Engineer: The target is a bacterial PLD phosphodiesterase domain-containing protein, possibly just one domain of it: MVENEFSVTWEGRFAEIVYQGGHTVFFERFLLATDIKSLVILSPWISTLPDENIRLEDIILTIKKHNVPTTVIMRDPERERLNVRAATLFRQCLNIDLYFNNELHAKVYVCRCAPFGFALLGSANLSGRATRTHEIGVMIEGKGYGREIVEESDLLGKEDLLNRAGTYRDPEPKEIGFR

The starting design is a 72-residue minibinder: MRRSRDDRVDGLAYKVRRAKKNMDDIEEVVEELKELLQLLAAGGKNRVALLYYIMMLLDFYSDRDDRRRRRH

How does it sit?

Analyst: The structures are predicted, and every effect on binding comes from a calculation rather than a measurement. Binder helix 2 lays Ile26, Leu33 and Leu37 across target Tyr19, Ile136, Ile17 and Val138. From helix 3, Met55 meets target Ala106, Val108 and Leu156, while Asp59 forms a salt bridge with target Lys107.

Engineer: What does A41P/M55I do?

Analyst: It scores below the starting design. Binder Ala41 touched target Phe14, and proline might distort its helix, but the mutant cannot be placed reliably, so neither substitution can be blamed.

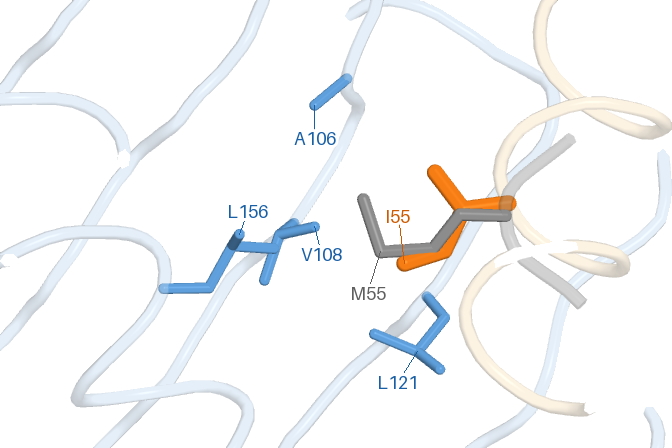
M55I overlaid on the earlier pose near target Ala106, Val108 and Leu156, with the old side chain gray, the new orange and target residues blue. Dashes in these pictures mark polar contacts in a single prediction; only those that persist from model to model count as bonds in the text.

Engineer: And K34Y/L37Y?

Analyst: The calculation disfavors it. Binder Lys34 lay against target Trp10 and Ile17, and binder Leu37 against target Val138. Two tyrosines may crowd that surface, though their placement is uncertain.

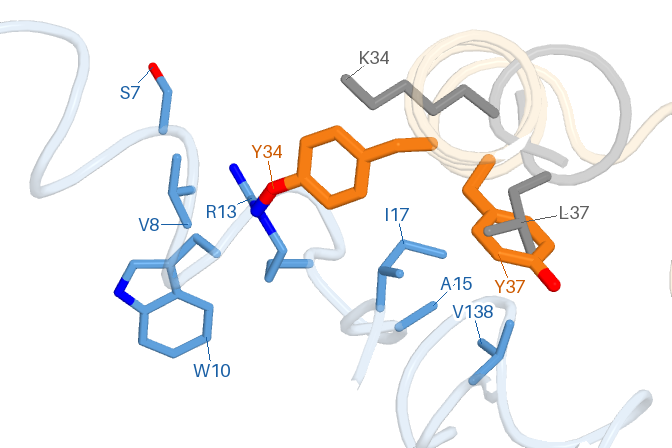
K34Y/L37Y near target Trp10, Ile17 and Val138.

Engineer: What about R69N?

Analyst: It scores about level with the start, which stays. Neither side chain at this helix 3 position keeps contact with the target.

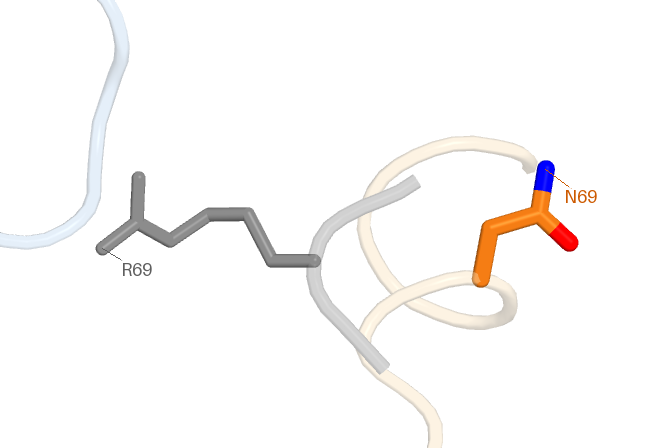
R69N, with the old binder overlaid on the new pose and no target residue nearby.

Engineer: How does L33M/Y61T fare?

Analyst: It scores below the start. Binder Leu33 met target Ile17 and Val138, while binder Tyr61 covered the target's His134 to Ile136 loop. Threonine may cover less, but there is no dependable pose to confirm that.

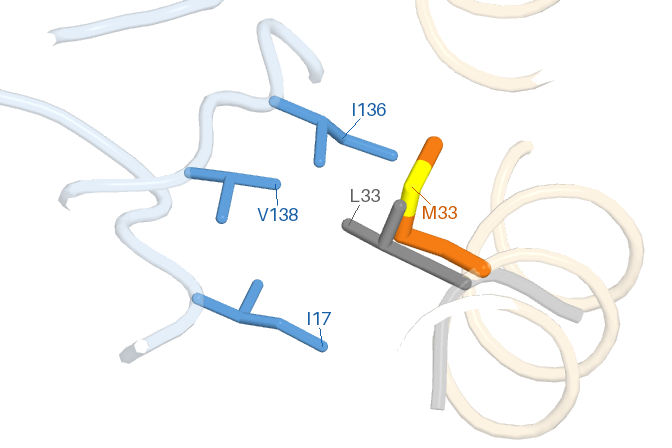
L33M near target Ile17, Ile136 and Val138.

Engineer: And L33F/L51M?

Analyst: This mutant is disfavored too. It replaces binder leucines that touched target Ile17, Val138 and Glu152, but its own contacts are too uncertain to explain the result.

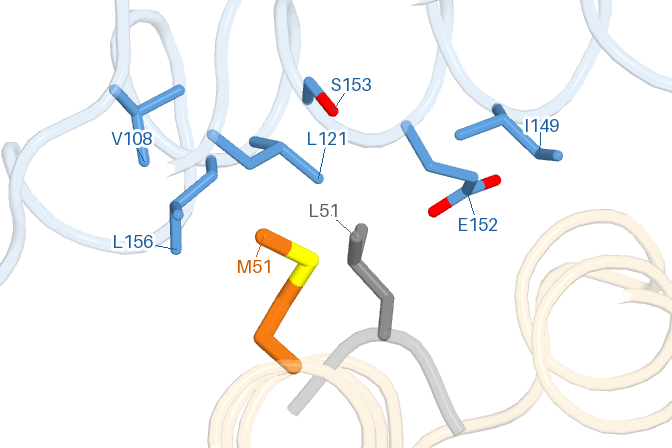
L51M near target Ile149, Glu152 and Leu156.

Engineer: What happens with A41E/M55I?

Analyst: It scores far above the start and becomes the best design so far. The pose shifts. Where alanine only touched target Phe14, binder Glu41 hydrogen-bonds to the backbone of target Arg13, Phe14 and Ala15, plausibly because backbone NH groups suit a carboxylate. Binder Ile55 keeps methionine's partners and adds target Leu121. M55I also appeared in the disfavored proline mutant, so position 41 matters, but neither substitution is tested alone.

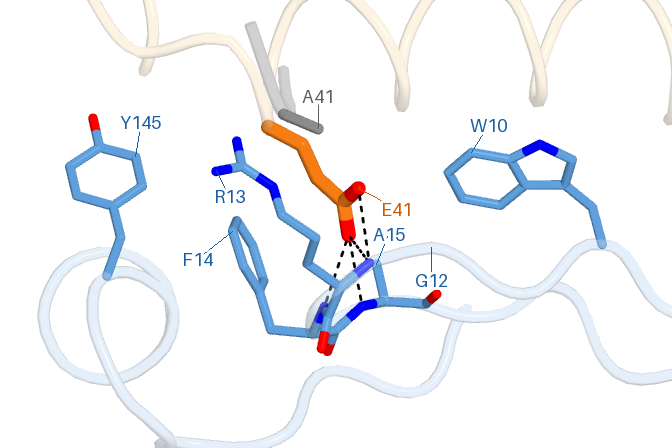
A41E beside target Gly12, Arg13, Phe14 and Ala15.

Engineer: What does I26F do on that background?

Analyst: The calculation favors it, and it is carried forward. Binder Phe26 retains target Tyr19 and Ile136 and also reaches His134. The larger ring probably covers this patch better, although binder Leu33 loses target Ile17.

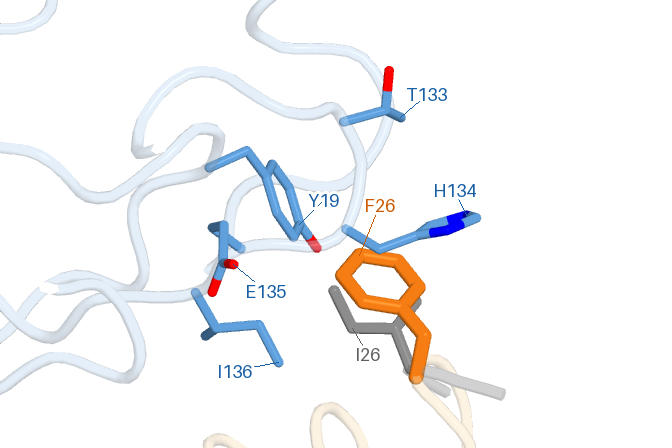
I26F near target Tyr19, His134 and Ile136.

Engineer: How about Y52D/I55V?

Analyst: It scores below the best design so far. Binder Tyr52 touched target Leu156 and hydrogen-bonded to Asp160; aspartate does neither. The smaller binder Val55 keeps only target Leu121, losing Ala106, Val108 and Leu156. Either substitution could be responsible.

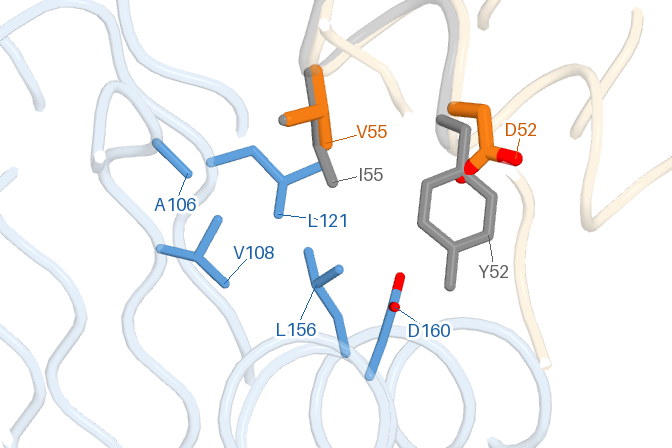
Y52D/I55V near target Val108, Leu121, Leu156 and Asp160.

Engineer: And Y52I alone?

Analyst: It is disfavored. Binder Ile52 still meets target Leu156 but cannot hydrogen-bond to Asp160. Elsewhere, binder Arg64 loses a salt bridge to target Glu135, so the cost need not be local.

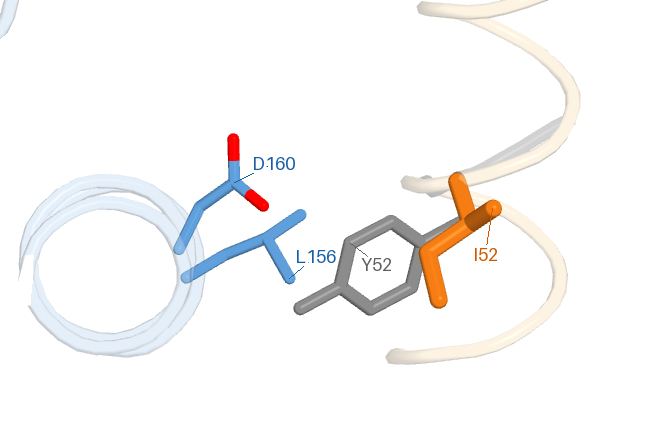
Y52I beside target Leu156 and Asp160.

Engineer: What comes of I55S/D59N?

Analyst: This mutant scores far below the best design so far. Binder Ser55 only grazes target Ala106 and Val108, while binder Asn59 touches target His105 as aspartate did. A small polar group in a hydrophobic pocket is the likely problem, though the pair does not isolate it.

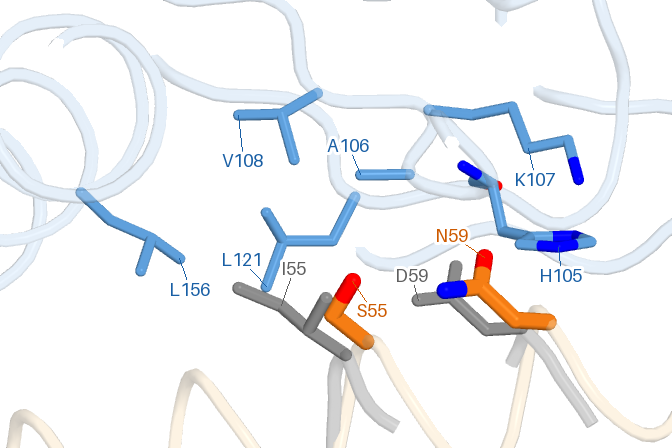
I55S/D59N near target His105, Ala106, Val108 and Leu121.

Engineer: And E41Y/D59N?

Analyst: The calculation disfavors it. The pose shifts, and binder Tyr41 bonds to the backbone of target Ala15 but not Arg13 or Phe14. Binder Asn59 adds target Ala106. A hydroxyl probably cannot replace the carboxylate's network.

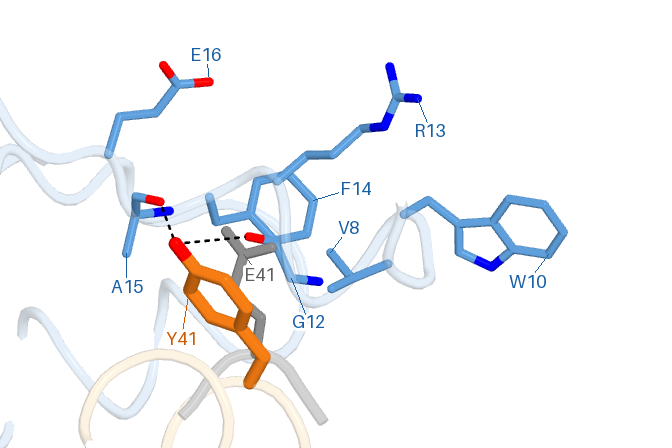
E41Y near target Arg13, Phe14 and Ala15.

Engineer: What about E41Q/R47Y?

Analyst: It is strongly disfavored. Binder Gln41 keeps hydrogen bonds to the backbone of target Phe14 and Ala15, but not Arg13. Binder Tyr47 spreads over target Tyr145, Glu148, Ile149 and Glu152, giving up arginine's salt bridge to Glu148. Either lost charge may matter.

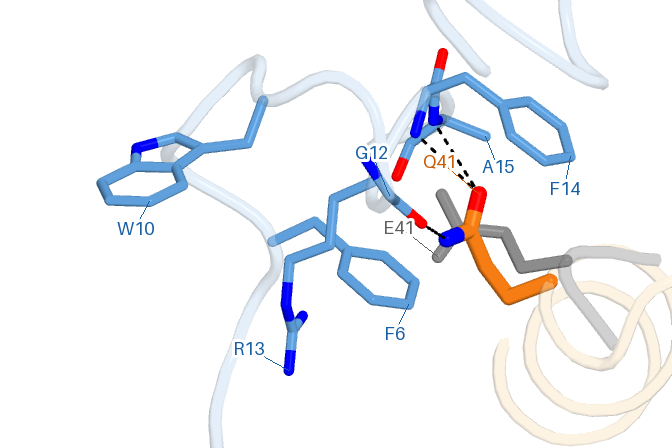
E41Q near target Arg13, Phe14 and Ala15.

Engineer: How does L51F/D65T compare?

Analyst: It scores below the best design so far. Binder Phe51 extends beyond target Glu152 to Leu121, Ile149, Ser153 and Leu156, while binder Thr65 loses a faint contact with target Arg132. However, binder Ile55, Leu58 and Arg64 lose target Val108, Ser123 and Glu135, respectively, so the ring may unsettle its helix.

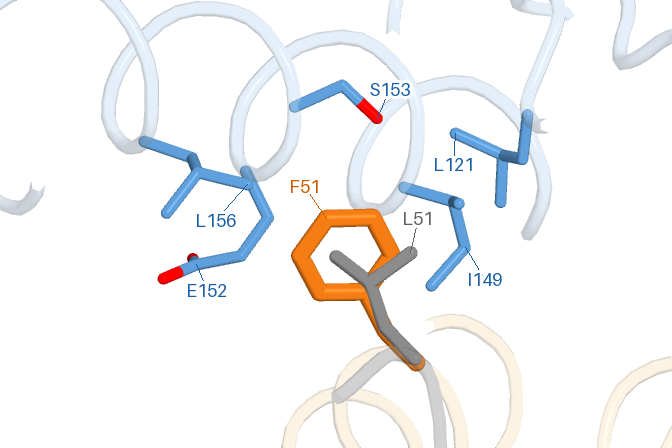
L51F among target Leu121, Ile149, Glu152, Ser153 and Leu156.

Engineer: And Y52S?

Analyst: The result is essentially unchanged, and the substitution is not kept. Binder Ser52 gives up target Leu156 and Asp160, so tyrosine's contacts appear dispensable. Their loss alone therefore cannot explain the earlier mutants at this position.

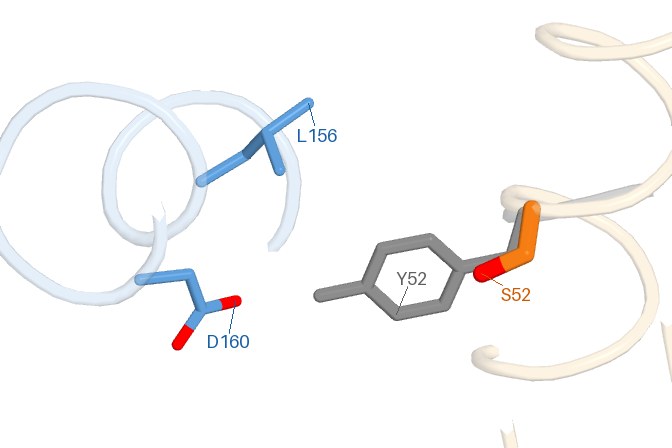
Y52S near target Leu156 and Asp160.

Engineer: What does D59A/S62G do?

Analyst: It scores above the best design so far and replaces it. Binder Ala59 still touches target His105. Binder Gly62 only brushes target Ser123, losing serine's hydrogen bonds to that residue's backbone and to target Lys107. Meanwhile, binder Val30, Leu33 and Leu51 gain target Ile136, Ile17 and Ser153, respectively. Smaller side chains may let the helices settle better, but the credit cannot be divided.

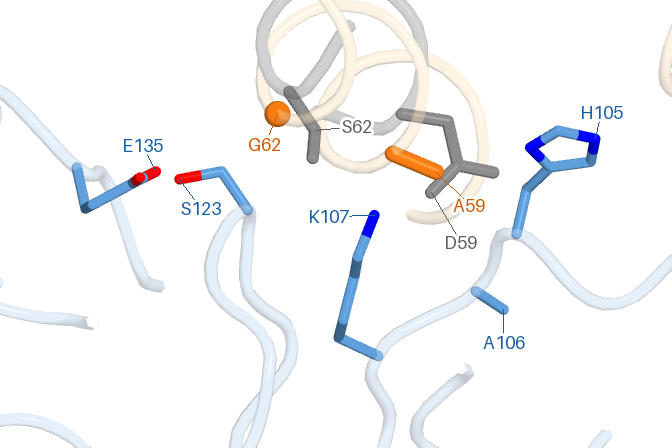
D59A/S62G near target His105, Lys107 and Ser123.

Engineer: And Y14R/D65R?

Analyst: It scores about the same and is not adopted. Binder position 14 stays off the interface, and binder Arg65 gains only glancing contact with target Arg132 and His134. Binder Arg64 loses its bonds to target His134 and Glu135, suggesting they are not essential.

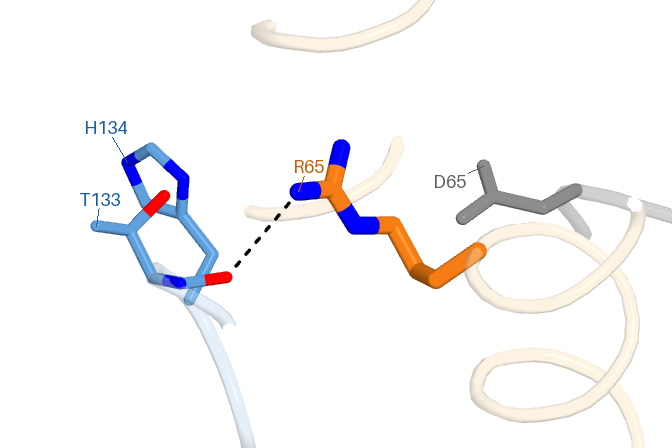
D65R near target Thr133 and His134.

Engineer: Which design is best overall?

Analyst: The one carrying I26F/A41E/M55I/D59A/S62G, which scores far above the start and has a confidently predicted interface: MRRSRDDRVDGLAYKVRRAKKNMDDFEEVVEELKELLQLLEAGGKNRVALLYYIIMLLAFYGDRDDRRRRRH

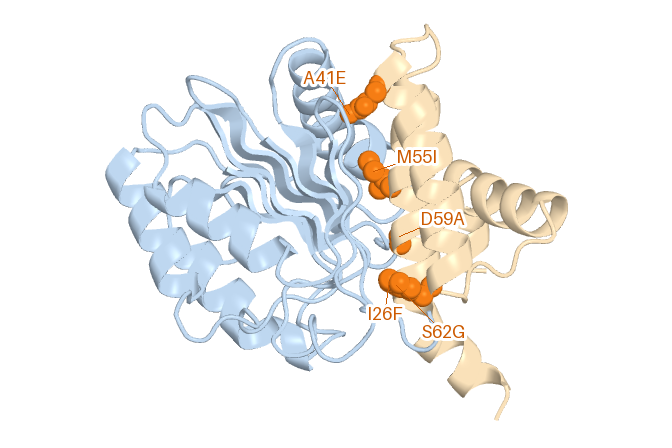
The final complex, with the target pale blue, the binder pale orange and side chains that differ from the start as orange spheres.

Engineer: So what does this target want from a binder?

Analyst: The predictions favor two helices with a hydrophobic face and a polar anchor. On helix 2, that means glutamate at 41 for the target's Arg13 to Ala15 backbone, phenylalanine at 26 for target Tyr19, His134 and Ile136, and leucines at 33 and 37 for target Ile17 and Val138.

On helix 3, they favor isoleucine at 55 against target Ala106, Val108 and Leu121, flanked by binder Leu51 and Leu58, with small residues at 59 and 62 together. Binder Arg47 pairs with target Glu148, and binder Tyr61 meets target Ser123 and Ile136. Binder position 52 tolerates serine, though isoleucine is disfavored.

The predictions argue against replacing the binder's Glu41, shrinking position 55 or making it polar, and adding aromatic bulk at 33, 34, 37, 47 or 51. Those warnings come from paired substitutions, so each is an inference.